# Designing a Helical Binder Against a Molybdate-Binding Protein

The target was the molybdate ABC transporter substrate-binding protein from Halioglobus, which captures molybdate for import into the cell. The site posed a mixed chemical problem. Target helices offered small and greasy residues (G57, A77, A78, A81, L82, M64) beside H61, while charges of both signs stood among them: R65 and R188 on one hand, E86, D76, D125, D135 and D189 on the other. A binder had to fill the nonpolar ground and still give each nearby charge a suitable partner.

All structures here were computer models, and every outcome is a prediction drawn from them, not a laboratory measurement.

Target sequence: MRCLILALLLTVAPAGLAETPLTVAVAANFRSTLEDINARFSAQTGHPVRLSSASTGVLTHQVMRGAPYHLFLAADAAAPALLHDEGLGLQPFCYANGQLALLGGPLSQLEAPGLGLDLAIANPDTAPYGQAAMDVLNLKGTQPQRLVRGNNVLQAYQYWRTRTVQMALVSKSLAGEAGIAIPAKWHRDLQQHALVIKDHPNLNAYLEWLRSDTVRRLILDSGYLPCP

The starting binder was an 85-residue minibinder that met the target through helices 1 and 3.

Starting binder: DDDDLDRMEARQLMKFFRLYDDDPDIGKSYFRELRRQNGDDGDDDDDFDDDLDDDGFDQFMYRLFIRFRRRYQRRFDRRRFRRRR

Here is the predicted structure of the unmutated complex.
Amino acid sequence: MRCLILALLLTVAPAGLAETPLTVAVAANFRSTLEDINARFSAQTGHPVRLSSASTGVLTHQVMRGAPYHLFLAADAAAPALLHDEGLGLQPFCYANGQLALLGGPLSQLEAPGLGLDLAIANPDTAPYGQAAMDVLNLKGTQPQRLVRGNNVLQAYQYWRTRTVQMALVSKSLAGEAGIAIPAKWHRDLQQHALVIKDHPNLNAYLEWLRSDTVRRLILDSGYLPCP
Amino acid sequence: DDDDLDRMEARQLMKFFRLYDDDPDIGKSYFRELRRQNGDDGDDDDDFDDDLDDDGFDQFMYRLFIRFRRRYQRRFDRRRFRRRR
């Protein structure tokens, strides 16, 4: 009887009370910013947050296939709206407003693309930043020697960083000080919306943190614009 | 758009995915029935092939999703543009 009581207490305490971490799907442009946001949340609360990052189109497909996310931070408004319209979450809200940036030269190179320059973008089939990049290329008539498509905007950035290409159109958040912001009127809106998919005991505290003035300043400092 | 596959609603696509994930043969049967009900003779995105292995069929499902998402996104953008005036 004494050994059964000890074994029961050990099995209940360590295993039976563990919960799955709050799991957030995040578009690739926002991953690094969200890692900083989550590190501060976990330090303040002791609550872990799990990330899964890819392009918005890939993440949307995963949600439609039943992926077990609690929160989805997309790189556009359309993907959260699609999922919400199908009953897969609460009313979406804006968490960031993105900027497109040019790496590898002044904006004038987009009108006269230069001799033999390769340009990287995120895949426009799946990535809103890739779609915004195509808007710019179409508007300006830019004809790079080779258009290289990264699987997501981070891969497009890595092509430029490794000198595989001479130019890239990526998020301002990835480009940092090296990037020249593209005028917003040159491309579609990059309003980034969030969708609550599934409840979690830590979700309300996390959403309050995400909407706090501290996190809003962190988002702006990362190269985003305010939500409208 | 009047194409038979373009009439597919998101609810039908989600049901197809769920059935396929539970049992590929059931999922394939559901999708064949959906095409037949929509009058599809196989012209539009007619890469559907029962003989595809699991990786090939997952790529087909993903391409189908991409087409659906593009269609939805165009409608979504038009609604937001009209509201902004």

In this model, binder residues M14 and F17 on helix 1 and F65, F68, Y72 and F76 on helix 3 covered the nonpolar surface. Binder residues D21 and D58 both paired with target R65, while R69, R70 and R80 paired with target D76, D125 and D189. This was the first reference.

## D21L

The first variant replaced the acidic D21 on helix 1 with leucine. With this mutation, the binder was predicted to bind the target far less strongly. D21 had formed a salt bridge with target R65. The variant gave no reliable placement on the target, so its new contacts could not be read. A likely reason is that leucine cannot answer the arginine's positive charge. The reference was unchanged.

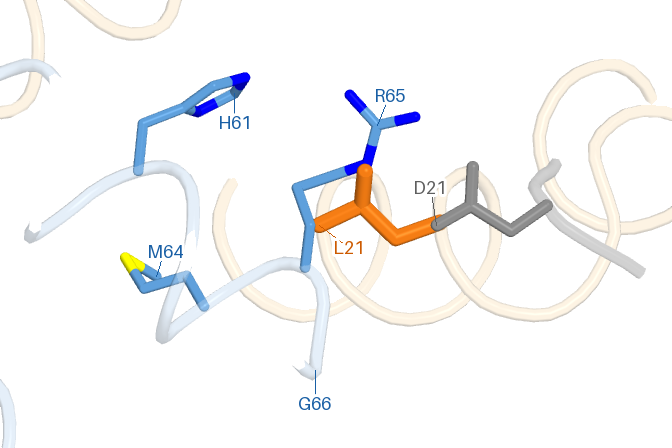
Close-up of D21L laid onto the earlier design's pose, with the old side chain gray, the new one orange and target residues H61, M64, R65 and G66 blue. Each close-up shows one of several predicted models, with close polar atoms joined by dashes; the text goes by what most predictions agree on, which may be fewer bonds.

## D58K and R80G

This variant carried two mutations on helix 3, D58K and R80G. For binding to the target, the pair was predicted to be harmful. D58 had shared target R65 with D21, and R80 had paired with target D189; neither replacement held a steady contact. Lysine probably repelled R65, while glycine had no side chain to offer D189. The two changes were not separated, so the blame cannot be divided. The reference stood.

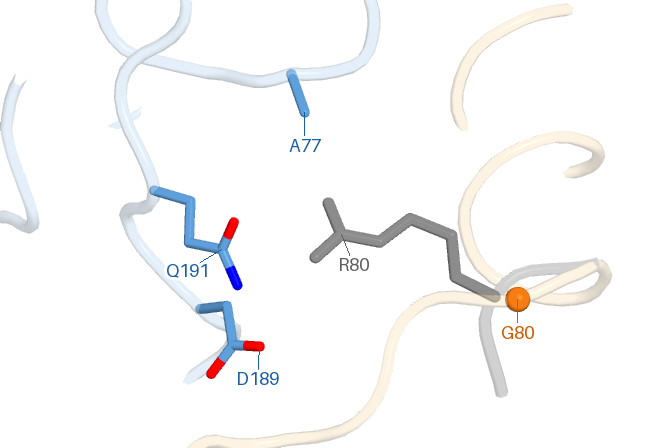
Close-up of R80G, with target residues A77, D189 and Q191.

## F76L

Here the aromatic F76, on helix 3, became leucine. Predicted affinity after F76L stood far below that of the reference. F76 had rested against target A77, A78 and A81, a shallow patch of small side chains. The variant's pose was too uncertain to show what leucine did there. Loss of the broad ring may have left this patch poorly covered. F76 was kept.

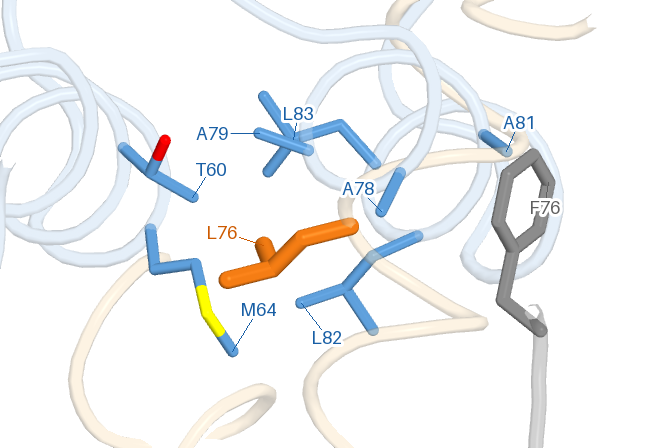
Close-up of F76L laid onto the earlier design's pose, with target residues T60, M64, A78, A79, A81, L82 and L83.

## F17V

An aromatic-to-aliphatic change on helix 1, F17V in the binder, was predicted to weaken binding to the target by a large margin. F17 had lain against target H61 and R65. No dependable pose emerged for V17, but valine is smaller and lacks a ring, so it probably covered less of these two residues. F17 stayed in the reference.

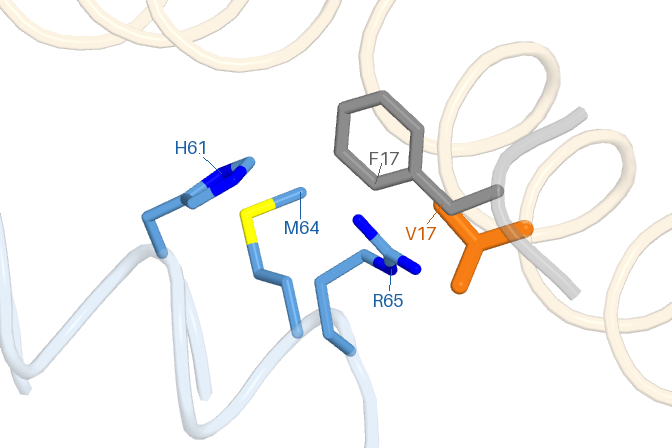
Close-up of F17V, with target residues H61, M64 and R65.

## R69Q

On helix 3, the charged R69 became the neutral Q69. The mutation was expected to improve binding, and the variant became the new reference. R69 had touched target G57 and formed a salt bridge with target D76. Q69 gave up that bridge, but its side chain hydrogen-bonded to the backbone of G57 and also lay against G57 and T60. An uncharged polar side chain may simply have suited this spot better. The gain was not free of cost: A10 lost its contact with target E86, and F17 lost H61 and R65.

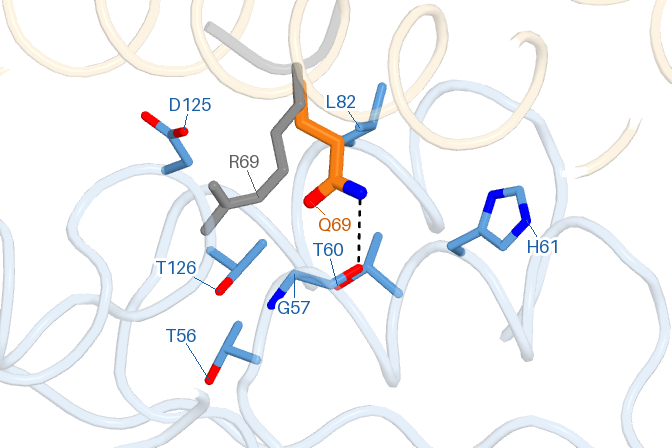
Close-up of R69Q, with target residues T56, G57, T60, H61, L82, D125 and T126.

## F65Y and F76Y

Two helix 3 phenylalanines became tyrosines together, F65Y and F76Y. With both in the binder, predicted binding to the target went down sharply. The contacts alone do not explain this. Y65 kept target T60, H61 and M64 and added G57; Y76 kept A77, A78 and A81. F17 even regained H61 and R65. One possibility is that the added hydroxyls sat poorly in largely nonpolar surroundings, though the pair does not show which mattered more. Both phenylalanines remained.

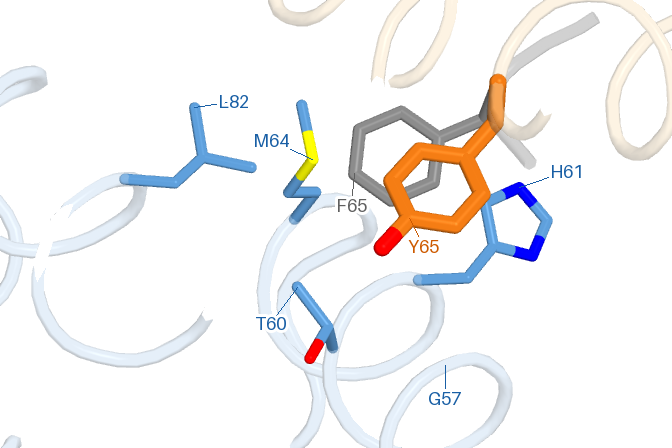
Close-up of F65Y, with target residues G57, T60, H61, M64 and L82.

## F65Y and F68L

F65Y was tried again, this time with F68L, also on helix 3. This variant was predicted to bind the target much less strongly than the reference. In the reference, F65 covered target T60, H61 and M64, and F68 lay against target L82. The new model offered no trustworthy placement for either replacement. Added polarity at 65 and a lost ring at 68 could both have hurt, but they were not tested apart. The reference held.

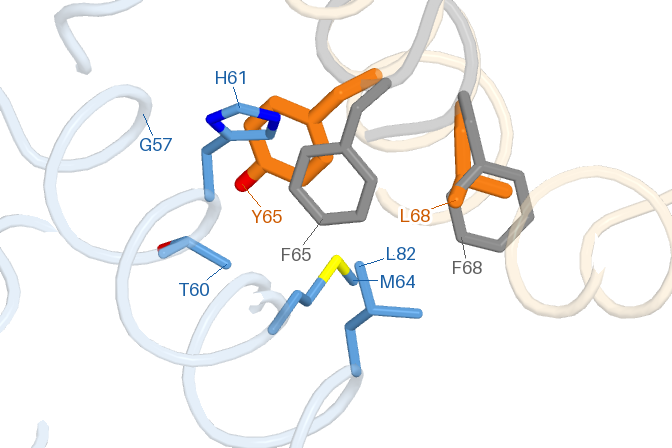
Close-up of F65Y and F68L, with target residues G57, T60, H61, M64 and L82.

## K15R

On helix 1, K15 became arginine. For binding to the target, K15R was predicted to be inconsequential. Neither side chain held a steady target contact, and the positive charge was preserved, which fits the result. D21 and Q69 each lost a packing contact elsewhere, with no visible effect on the outcome. The mutation was not carried forward.

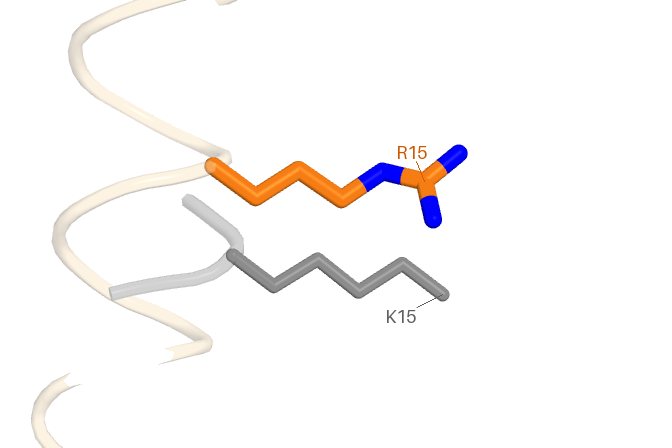
Close-up of K15R, where no target residue is close enough to be drawn.

## M14I

M14, on helix 1, was replaced by isoleucine. Predicted affinity after M14I stood above that of the reference, and the variant took its place, now carrying R69Q and M14I. M14 had lain against target M64 and E86; I14 kept both and reached L88. A compact, branched nonpolar side chain appears to suit this pocket of the interface. Around it, A10 touched E86 again, R11 formed a salt bridge with E86 and F17 recovered H61, although Q69 lost its contacts with G57.

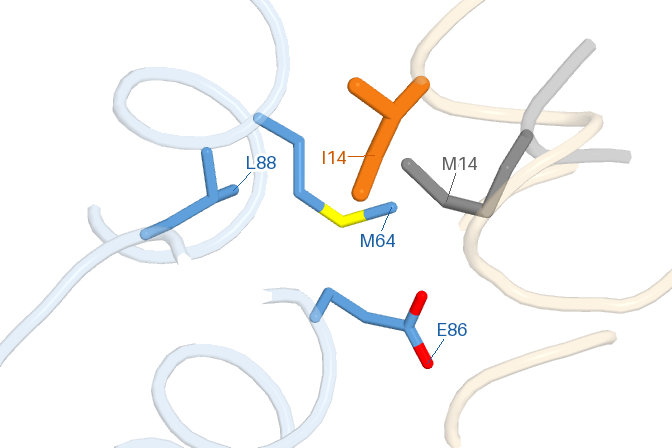
Close-up of M14I, with target residues M64, E86 and L88.

## M61T

A nonpolar-to-polar change on helix 3, M61T in the binder, was predicted to weaken binding to the target greatly. M61 had made only marginal contact with target H61 and R65. T61 gained a hydrogen bond to R65, yet D58 lost its salt bridge with that same arginine. The new bond may have been poor payment for the lost charge pairing. M61 was retained.

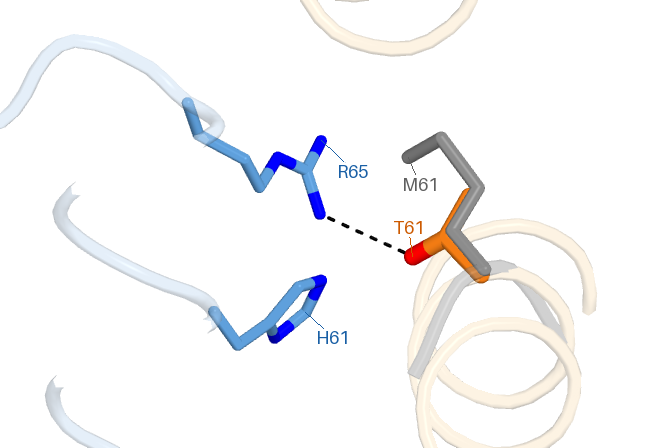
Close-up of M61T, with target residues H61 and R65.

## Q73L

On helix 3, the polar Q73 became leucine. The mutation was expected to leave binding about as it was. Q73 sat loosely near target D76, A78, Q131 and R188, and L73 stayed just as loosely near the first three. With so little resting on the side chain, its loss of polarity probably counted for little. Y72 exchanged a hydrogen bond to target D85 for one to the backbone of A78. The reference kept Q73.

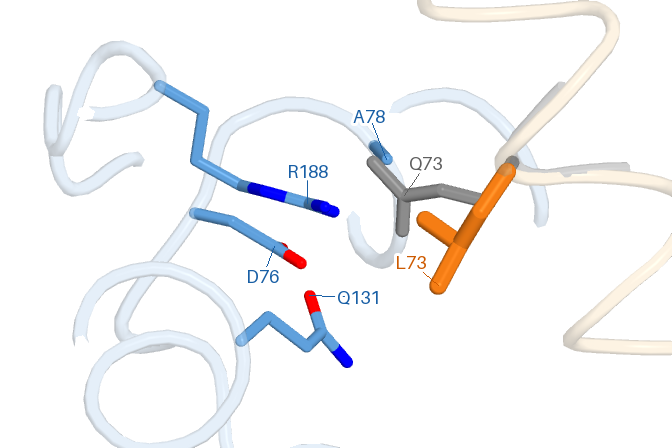
Close-up of Q73L, with target residues D76, A78, Q131 and R188.

## R11L

R11, on helix 1, became leucine. With this change, predicted binding to the target went down by a wide margin. R11 had formed a salt bridge with target E86, and L11 held no steady contact. Leucine's lack of charge is the plainest explanation. The losses spread: I14 left L88, R18 lost a hydrogen bond to the backbone of V63, and F65 left G57. New contacts from Y72 and Q73 did not make up for them. R11 stayed.

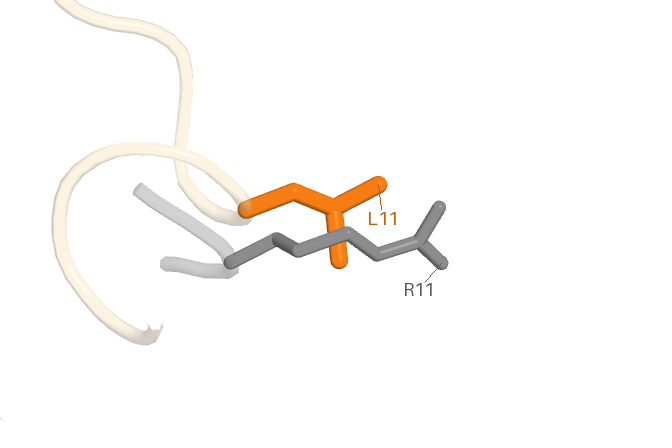
Close-up of R11L, with the earlier binder laid onto the new pose and no target residue close enough to be drawn.

## R79T

Near the end of helix 3, R79 became threonine. This variant was predicted to bind the target about as strongly as the reference. Neither R79 nor T79 held a steady target contact, so removing the charge probably cost no important pairing. The reference was left as it was.

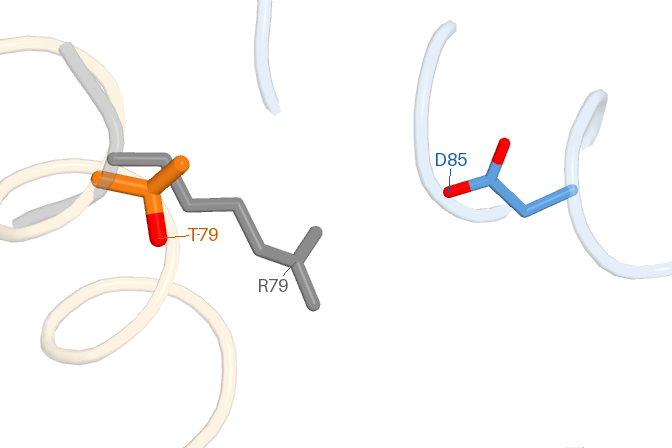
Close-up of R79T, with target residue D85.

## Q69Y and D77F

Two aromatics entered helix 3 together, Q69Y and D77F. For binding to the target, the pair was predicted to be beneficial, and both were carried forward. Q69 had been only loosely near target G57 and D125; Y69 lay firmly against G57. D77 had no steady contact, whereas F77 reached target A78 and R188. The extra aromatic surface probably helped, but the share owed to each mutation is unknown. Q73 also gained a hydrogen bond to D76, while F76 lost its contact with A81.

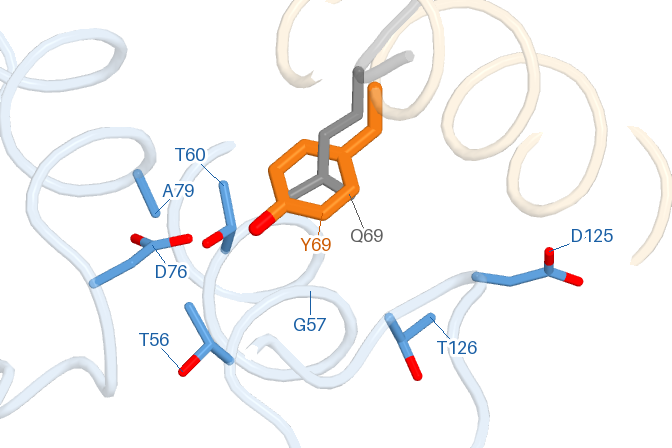
Close-up of Q69Y, with target residues T56, G57, T60, D76, A79, D125 and T126.

## F17V and D50E

F17V returned against this newer reference, joined by D50E in a loop. Predicted affinity after the two mutations stood below that of the reference. F17 had covered target H61, M64 and R65; V17 kept only R65. Neither D50 nor E50 held a steady target contact, so the smaller side chain at 17 is the likelier cause, though the pair leaves some doubt. Neither mutation was kept.

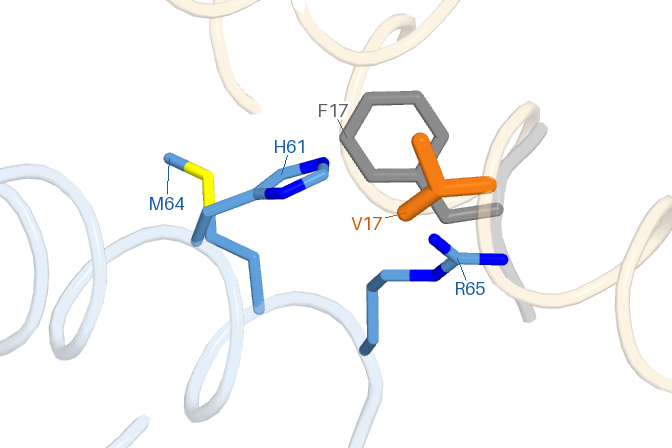
Close-up of F17V, with target residues H61, M64 and R65.

## A10Y

A small-to-aromatic change on helix 1, A10Y in the binder, was predicted to weaken binding to the target. A10 had touched target E86; Y10 kept that contact and added L82. Meanwhile F68 lost L82 and F77 lost A78. The bulky ring may have crowded neighbors that were already well placed. A10 was kept.

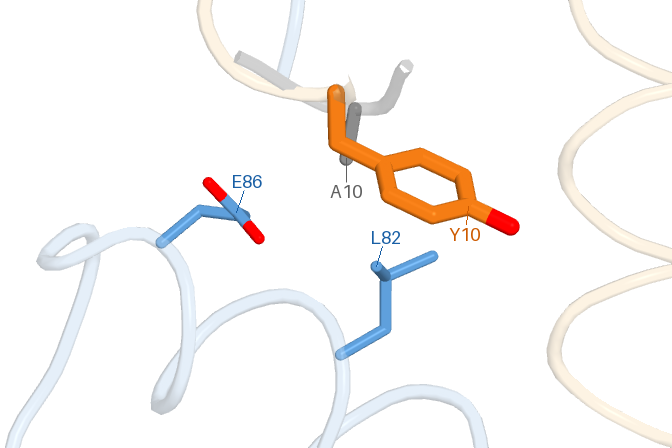
Close-up of A10Y, with target residues L82 and E86.

## The final design

The best predicted design was therefore the reference carrying M14I, Q69Y (originally R69) and D77F. It was predicted to bind far more strongly than the starting binder, through a confidently modeled interface.

Final binder: DDDDLDRMEARQLIKFFRLYDDDPDIGKSYFRELRRQNGDDGDDDDDFDDDLDDDGFDQFMYRLFIRFYRRYQRRFFRRRFRRRR

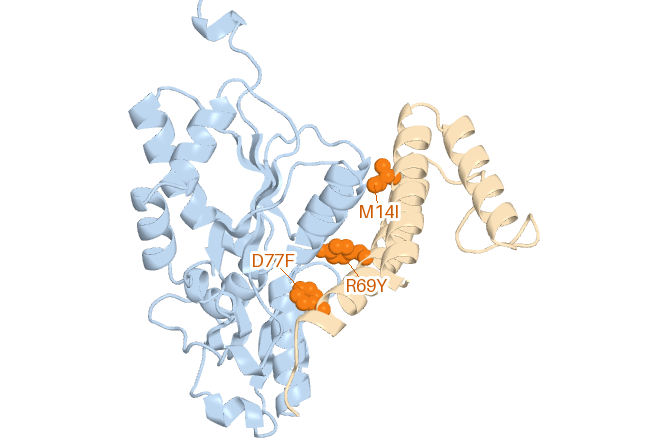
The whole final complex, with the target pale blue, the binder pale orange and the side chains that differ from the start shown as orange spheres.

## What this target wants from a binder

The predictions favor an aromatic core with charges placed around it. F17 should stay a phenylalanine, covering target H61, M64 and R65: valine there fared worse both alone and beside D50E. F76 also favors phenylalanine over leucine, against target A77 and A78. F65 and F68 are best left alone, although their replacements were only tested in combinations. Position 14 favors compact, nonpolar isoleucine against M64, E86 and L88, while position 10 favors small alanine over tyrosine.

Target R65 calls for acid. D21 is strongly supported; D58 probably matters too, though its direct test also removed R80. At position 11, arginine is favored near target E86. M61 deserves keeping despite its slight contact.

Position 69 did not need its original positive charge: glutamine was predicted to improve on arginine, and tyrosine improved further when paired with F77. That pairing supports aromatic surface near G57, A78 and R188 without proving either residue's share. Positions 15, 73 and 79 tolerated the changes tried, so they offer freedom rather than obvious gains. Above all, the predictions advise against removing charges that pair with R65 or E86, trimming the aromatic rings, or adding bulk where a small residue already fits.